The target is an AraC family ligand binding domain-containing protein from Gammaproteobacteria.

Target sequence: YPFDLEFIAGLTQCEKGNYLDSIVDRQQGMHGYMLQLTTFGRGSVFDGKHDFTAHRGQLLLFTPNAVQHYHRHPESQYWHYKWVYFLPNPK

Starting antibody Fv, with the heavy chain (HC) and light chain (LC) each numbered sequentially: VH: QVQLQQPGAELVKPGASVKLSCKASGYTFTSNIMHWVKQRPGRGLEWIGRINPYYIYTKYNEKFKSKATLTVDKPSSTAYMQLSSLTSEDSAVYYCARDPRSPIGINMYWGQGTTLTVSS VL: QAVVTQESALTTSPGETVTLTCRSSTGAVTIGHFPNWVQEKPDHLFTGLIGGFFVRTPGVPARFSGSLIGDKAALTITGAQTEDEAIYFCALLINDDLVFGGGTKLTVL

In silico complex, binder last:
């Protein structure tokens, strides 16, 4: 796990060709929860079984160790999302 | 365990080209960006460029655009940097650095570097 | 071309808190520049310390923290130790390019 903090929030502004325009591929996921809100453009997401599109206004919840496989949708110039990451209850 | 294996040293003549390698293991090569960095004594660090192995996107520091060419070989999980028309100014230590591209952005894991000596 | 500027040298003592700064010629440093910090120890040993959003690289001691202070990025070492004597580089993503600062030599006496 790359995080020692209980709570981190951020913003990813992926645009075709920029630094953030890369694939996220975490087969074993992360230790905590990740909640993402798409604010602009579209994302392509694979949850381990199905492919689907993340549209503006949609929330994605990644539970601990859930597969994280996503990138900007090929037909979209952008994929912007706000996100929060937080650890499970310490118990 | 993440490892980036670079040759320790290369000795080449002025005017030649060299292709420096960086063999990666312990992670999914295609879902991580590879950066290349130059270090000369007393000159700090200079970012040369990056390659995204999934899309084969490259981005170069303008200073190195005509000097360096970044490529990858996906089956061997190896990144390469070719340096052309070598001069003494190219004598330096060259690092590859893996960037796992995460929600947190840049978080680099460094190789041990290749010392390039350009000598007549 | 953007220039990233750091103190050239700082001196501290074991147990003291020291703060290194990182300034951009293009204006205030923001989270969108993904400030990140790298430690160089003797024999070209480079270790990533702090990544974007000020997250510590796994295995990095908790005494290292990243933040923004005014218009600069900052690396704070709370309770410096003698093994923290090293050169510290910051890097910023500016106009989609990674730009390194000149490095700060930290001496711990």
């Amino acid at each position: 796990y790359p995080f020692d903090l209980e709570f981190i929030a951020g913003l990813t502004q992926c645009e075709k060709g920029n630094y953030l325009d890369s694939i996220v591929d975490r087969q074993q996921g992360m230790h905590g929860y990740m909640l993402q809100l798409t604010t602009f453009g579209r994302g392509s997401v694979f949850d381990g079984k199905h492919d689907f599109t993340a549209h503006r206004g949609q929330l994605l919840l990644f539970t601990p160790n859930a597969v994280q496989h996503y990138h900007r949708h090929p037909e979209s110039q952008y994929w912007h999302y706000k996100w929060v990451y937080f650890l499970p209850n310490p118990k | 365990q993440v490892q980036l294996q670079q040759p320790g040293a290369e000795l080449v003549k002025p005017g030649a080209s060299v292709k420096l390698s960086c063999k990666a293991s312990g992670y999914t090569f295609t879902s991580n960006i590879m950066h290349w960095v130059k270090q000369r004594p007393g000159r700090g660090l200079e970012w040369i460029g990056r390659i995204n192995p999934y899309y084969i996107y490259t981005k170069y520091n303008e200073k190195f655009k005509s000097k360096a060419t970044l490529t990858v070989d996906k089956p061997s999980s190896t990144a390469y940097m070719q340096l052309s028309s070598l001069t003494s100014e190219d004598s330096a230590v060259y690092y590859c650095a893996r960037d796992p591209r995460s929600p947190i952005g840049i978080n680099m894991y460094w190789g041990q570097g290749t010392t390039l000596t350009v000598s007549s | 071309q953007a220039v990233v500027t750091q103190e050239s040298a700082l001196t501290t003592s074991p147990g003291e808190t020291v703060t290194l700064t990182c300034r951009s010629s293009t204006g205030a440093v923001t989270i969108g520049h993904f400030p990140n910090w790298v430690q160089e120890k003797p024999d070209h040993l480079f270790t990533g310390l702090i990544g974007g959003f000020f997250v510590r690289t796994p295995g990095v001691p908790a005494r290292f923290s990243g933040s923004l202070i005014g218009d600069k990025a900052a690396l704070t070492i709370t309770g410096a130790q003698t093994e923290d004597e090293a050169i510290y580089f910051c890097a910023l993503l500016i106009n989609d390019d990674l730009v390194f600062g000149g490095g700060t030599k930290l001496t711990v006496l």

All structures and effects on binding described here come from computation, not from experiment.

The first mutant combines LC F34L, P58K and L93E, and is predicted to impair binding severely. In the starting design, LC Phe34 rests against the target's Tyr19 and Leu20, LC Leu93 also meets Tyr19, and LC Pro58 has no lasting contact. The mutant cannot be placed reliably on the target. Removing a ring and adding a charge beside Tyr19 may be responsible.

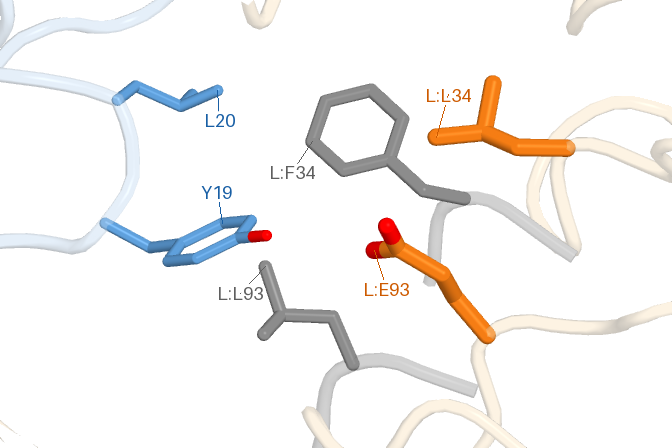
LC F34L and L93E near Tyr19 and Leu20, with old side chains in gray, new ones in orange and target residues in blue. Each close-up shows one of several predicted models, with close polar atoms joined by dashes; the text counts only contacts that most of the models share.

HC Y54F with HC I106E is predicted to be harmless. HC Phe54 lies against the target's Ile23 as the tyrosine did, suggesting that the hydroxyl is dispensable. HC Glu106 gives up the isoleucine's contact with Tyr19, and the salt bridge from LC Arg56 to target Asp4 disappears, at no apparent net cost. The starting design remains the running best.

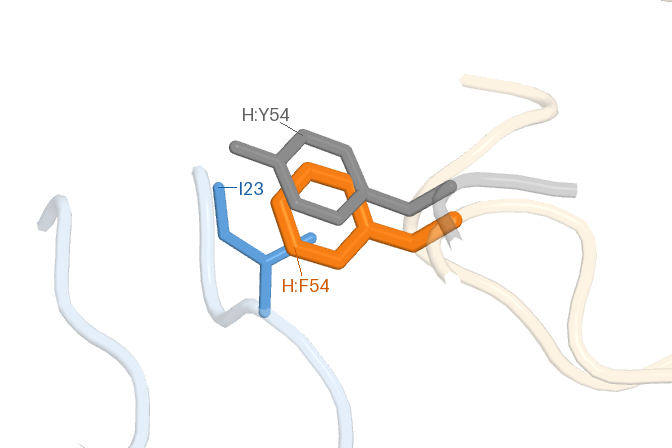
HC Y54F beside target Ile23.

With HC Y55R, D99T and P103N, the modelled interaction gets much weaker. The original residues all touch the target: HC Tyr55 at Asp21, HC Pro103 at Arg26, and HC Asp99 at Tyr19, to which it hydrogen-bonds. No dependable pose emerges for the mutant, so the damage cannot be traced to one replacement.

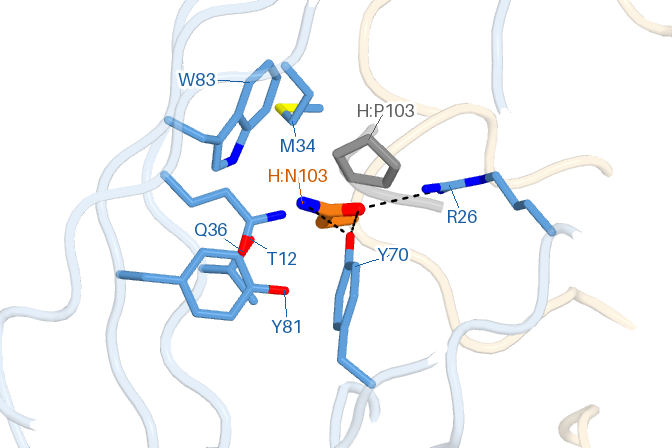
HC P103N with target residues including Arg26, Met34 and Trp83.

Pairing HC Y54F with LC V55I leaves predicted binding essentially unchanged. HC Phe54 touches the target's His71 as well as Ile23, and HC Ser31 gains a hydrogen bond to Asp25. LC Ile55 only grazes Ile8, whereas the valine sat against Phe3. Neither replacement is kept.

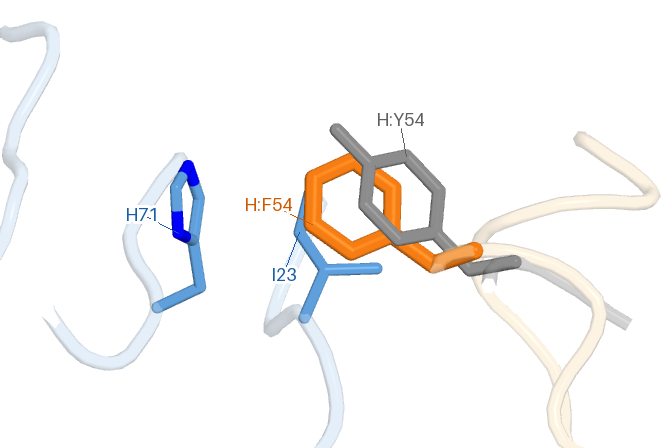
HC Y54F with target Ile23 and His71.

HC Y54S, HC G105M and LC F34D together rank worse. HC Ser54 still touches the target's Ile23 and hydrogen-bonds to its backbone, while HC Met105 makes only glancing contacts. LC Asp34 loses the ring's hold on Tyr19 and Leu20, and HC Arg101 loses its hydrogen bonds to Leu20 and Ser22. New bonds from HC Ser31 and His35 apparently do not compensate.

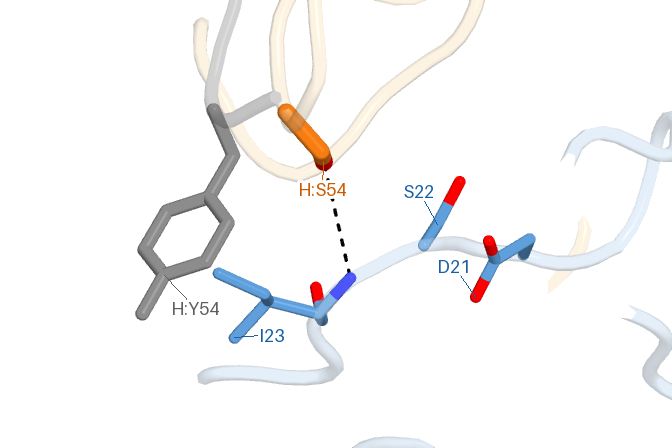
HC Y54S beside target Asp21, Ser22 and Ile23.

HC Y54F with LC F53Y is predicted to improve binding, and both pass into the running best. LC Tyr53 keeps the phenylalanine's contacts with the target's Ile8 and Trp83 and also reaches Gly10, whose lack of a side chain lets a ring approach closely. HC Phe54 stays on Ile23, and HC Arg101 gains a hydrogen bond to the Ser22 backbone. Since HC Y54F has appeared in neutral mutants, LC Tyr53 is the likelier contributor, though it is not tested alone.

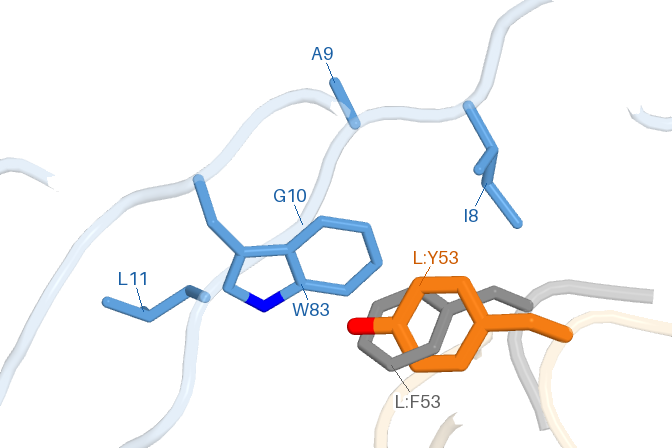
LC F53Y with target residues including Ile8, Gly10 and Trp83.

Against this new running best, HC R50P with HC I104T is predicted to weaken binding. HC Pro50 abandons the arginine's contact with the target's Tyr19, and LC Phe34 also loses touch with that ring. The smaller, more polar HC Thr104 only brushes Trp83, where isoleucine packed. Poorer cover of both aromatic residues may outweigh new hydrogen bonds from HC His35 and Tyr57.

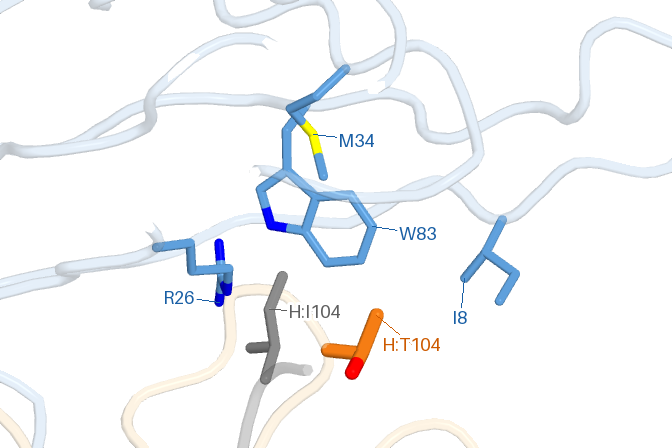
HC I104T among target Ile8, Arg26, Met34 and Trp83.

The combination of HC I106F and LC F34V is predicted to be harmful. HC Phe106 still meets the target's Tyr19, but the backbone hydrogen bond this position makes to it in the running best is gone. LC Val34 holds neither Tyr19 nor Leu20, probably because it is too short.

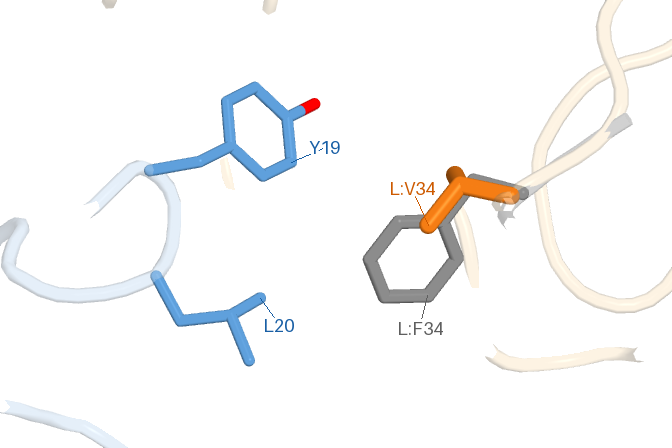
LC F34V near target Tyr19 and Leu20.

HC N52Q and I104V make little difference to the modelled interaction and are not retained. HC Gln52 exchanges a hydrogen bond to the target's Asp21 backbone for contact with Ser22, and HC Arg101 loses its bond to the Ser22 backbone. HC Val104 preserves the packing on Trp83. Valine and threonine are similar in shape, so the contrast with HC Thr104 hints that nonpolar character matters here.

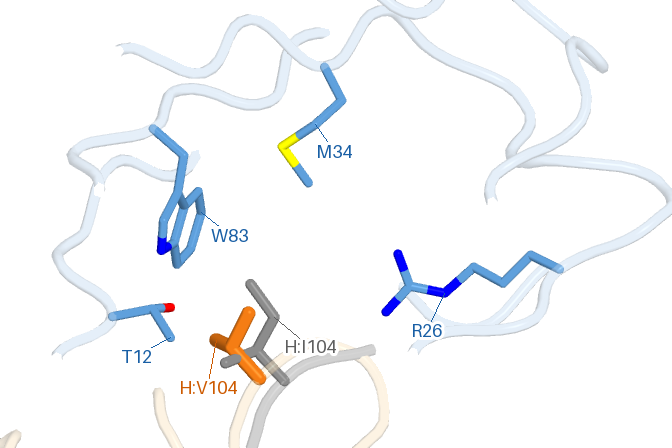
HC I104V with target residues including Met34 and Trp83.

HC G105A with LC Y53L ranks far worse. The backbone hydrogen bond from HC Gly105 to the target's Tyr19 disappears, and LC Leu53 keeps none of the tyrosine's contacts with Ile8, Gly10 and Trp83. Alanine may restrict a loop shape that glycine permits, and leucine lacks a ring's flat face; either could contribute.

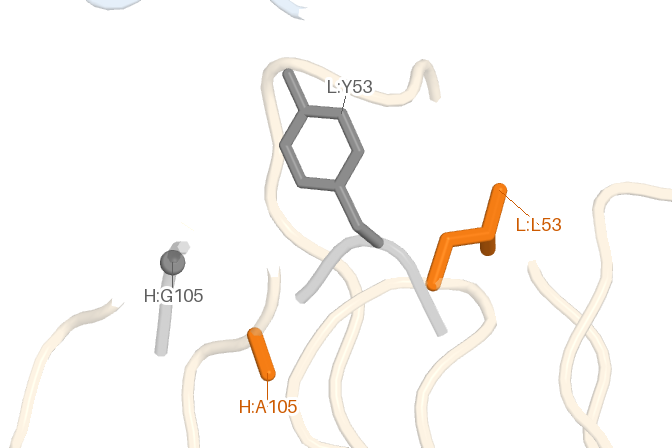
LC Y53L and HC G105A, with the old binder laid onto the new pose and no target residue close enough to draw.

The modelled interaction gets weaker with HC F54L and P103R. HC Leu54 remains on the target's Ile23. HC Arg103 loses the backbone hydrogen bond that the proline made to Arg26, although HC Ser102 picks one up, and it only skims Tyr1, Pro2 and Arg26. Losing proline's rigidity or bringing a positive charge near Arg26 could be unfavorable.

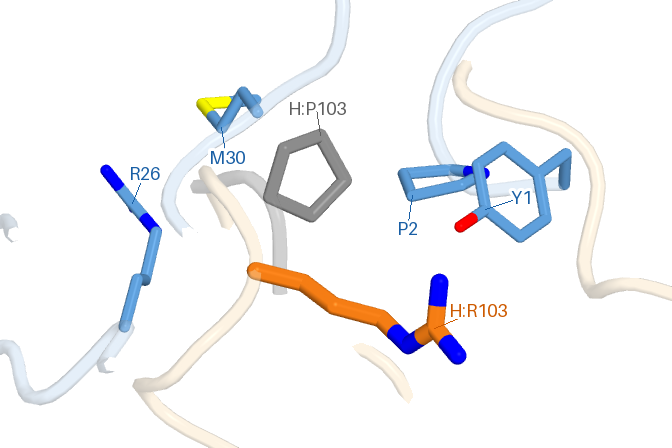
HC P103R near target Tyr1, Pro2, Arg26 and Met30.

HC I33L, HC R101K and LC L93I are together predicted to be harmless, leaving the running best in place. HC Leu33 and LC Ile93 both maintain contact with the target's Tyr19. HC Lys101 loses arginine's bonds to the Leu20 and Ser22 backbone, but still lies along Tyr19 and Leu20 and hydrogen-bonds to Ser22. A long, positively charged side chain seems sufficient here.

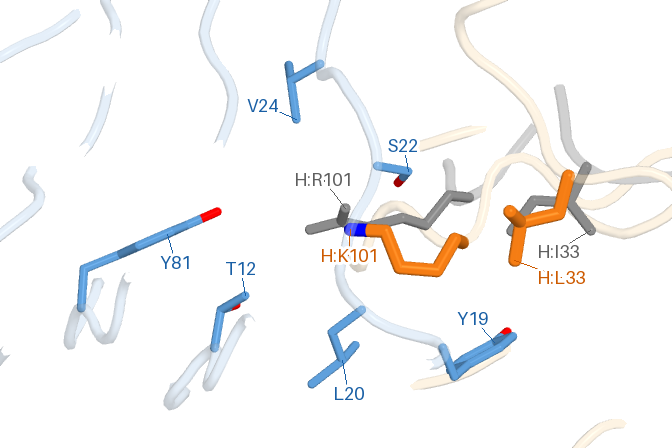
HC R101K and I33L with target residues including Tyr19, Leu20 and Ser22.

HC Y57Q with LC Y53V is predicted to impair binding. HC Gln57 trades packing on the target's Gly17 for a hydrogen bond to Asp21, and HC Arg101 loses its bond to the Ser22 backbone. LC Val53, like leucine before it, fails to engage Ile8, Gly10 and Trp83, again suggesting that this patch suits a ring.

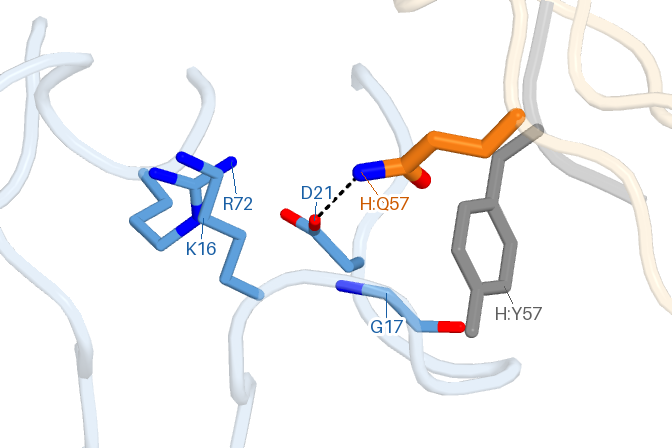
HC Y57Q near target Lys16, Gly17, Asp21 and Arg72.

Combining HC T30M with LC Y53W also ranks worse. HC Met30 is as marginal to the target's Ile23 as the threonine was. LC Trp53 retains Ile8 and Trp83 but misses Gly10, so a larger ring may fit this patch less well than tyrosine.

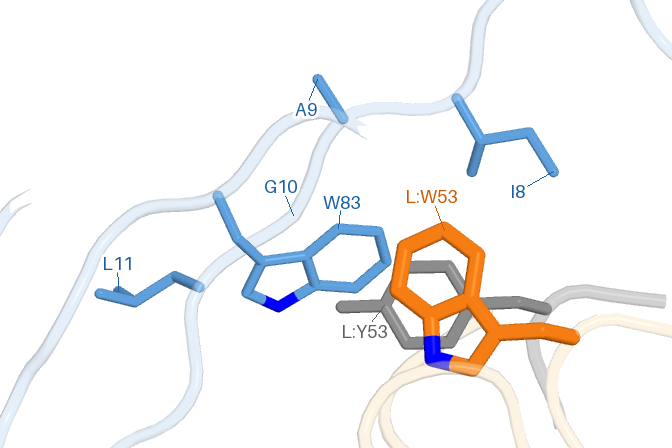
LC Y53W with target residues including Ile8, Gly10 and Trp83.

HC S31D and LC F34I are jointly predicted to weaken binding. HC Asp31 adds contact with the target's Ile23 but puts a negative charge close to Asp25, which probably repels it. LC Ile34 keeps Tyr19 and loses Leu20. HC Tyr57 gains a hydrogen bond to Asp21, while HC Arg101 loses the one to the Ser22 backbone.

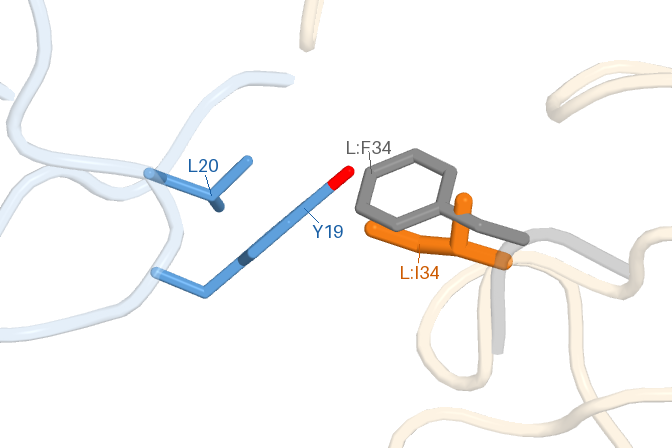
LC F34I beside target Tyr19 and Leu20.

HC R50S, F54R and R101T are predicted to be very harmful in combination. HC Arg54 still touches the target's Ile23, but HC Ser50 no longer reaches Tyr19. HC Thr101 keeps only Tyr19, losing the contacts with Leu20 and Ser22, as might be expected of a side chain much shorter than arginine or lysine. LC Asp96 also lets go of Asn18 and Tyr19, so the disruption extends along this target loop.

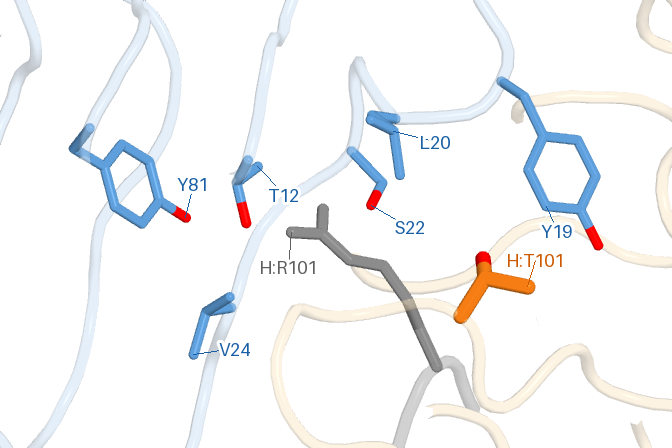
HC R101T with target residues including Tyr19, Leu20 and Ser22.

HC Y55W, LC I31T and LC L93I are predicted to strengthen binding, and all three enter the running best. HC Tyr55 touched the target's Asp21 and hydrogen-bonded to His71. The tryptophan hydrogen-bonds to Asp21, including its backbone, and spreads over Asp21, His71 and Pro74, a role that suits a broad ring carrying an NH donor. LC position 31 has no persistent contact before or after, and LC Ile93 meets Tyr19 as leucine did. HC Trp55 is therefore the most plausible source of the gain, although no mutant isolates it.

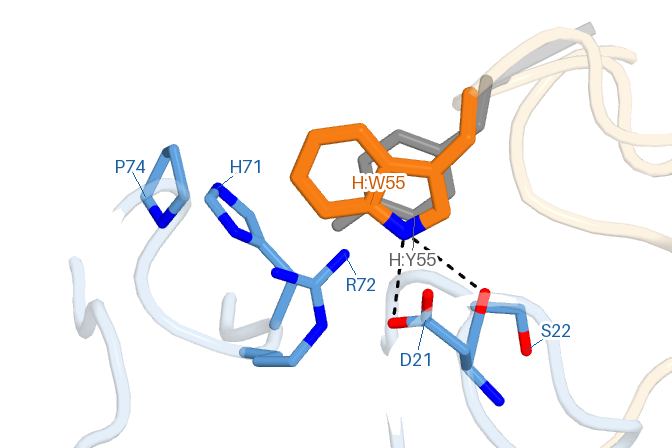
HC Y55W with target residues including Asp21, His71 and Pro74.

With HC W55H, LC Y53V and LC D96H, the modelled interaction gets weaker. HC His55 preserves the hydrogen bonds to the target's Asp21 but no longer covers His71 or Pro74, and LC Val53 again leaves its patch unattended. LC His96 touches Asn18, Tyr19 and Leu20 but lacks the aspartate's bond to the Tyr19 backbone. HC Asn52 gains a bond to Ser22 as HC Arg101 loses one. The lost ring packing is a plausible cause.

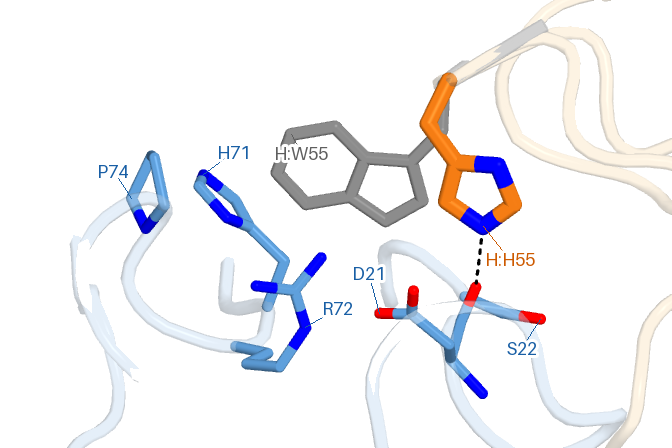
HC W55H with target residues including Asp21, His71 and Pro74.

The best design overall carries HC Y54F and Y55W with LC I31T, F53Y and L93I. It ranks far better than the starting design, and its interface is predicted with confidence.

Final sequence: VH: QVQLQQPGAELVKPGASVKLSCKASGYTFTSNIMHWVKQRPGRGLEWIGRINPFWIYTKYNEKFKSKATLTVDKPSSTAYMQLSSLTSEDSAVYYCARDPRSPIGINMYWGQGTTLTVSS VL: QAVVTQESALTTSPGETVTLTCRSSTGAVTTGHFPNWVQEKPDHLFTGLIGGYFVRTPGVPARFSGSLIGDKAALTITGAQTEDEAIYFCALIINDDLVFGGGTKLTVL

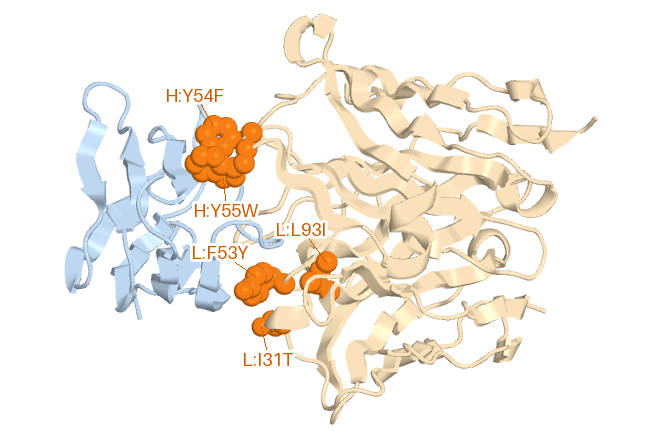
The final complex, with the target in pale blue, the binder in pale orange and the side chains that differ from the start as orange spheres.

The predictions favor a binder that encloses the target's Tyr19 and grips the loop around it. HC Ile33, HC Arg50, LC Phe34 and LC Ile93 pack against Tyr19, HC Asp99 hydrogen-bonds to it, and LC Asp96 bonds to its backbone. Leucine and isoleucine appear interchangeable at HC 33 and LC 93. LC 34 seems to need its ring, and HC 101 a long arginine or lysine that reaches Leu20 and Ser22.

On either side, the models prefer well-fitted aromatic residues: tyrosine at LC 53 against Ile8, Gly10 and Trp83, tryptophan at HC 55 across Asp21, His71 and Pro74, and phenylalanine or tyrosine at HC 54 on Ile23. HC 104 appears best kept nonpolar, with isoleucine finally resting on Ile8, Met30 and Tyr85.

The predictions argue against aliphatic or acidic replacements for the LC rings at 34 and 53, tryptophan at LC 53, short side chains at HC 50 and 101, replacing HC Pro103 or Gly105, and like charges beside the target's Asp25 or Arg26. Because every mutant combines replacements, these preferences are inferences, best supported where the same pattern recurs.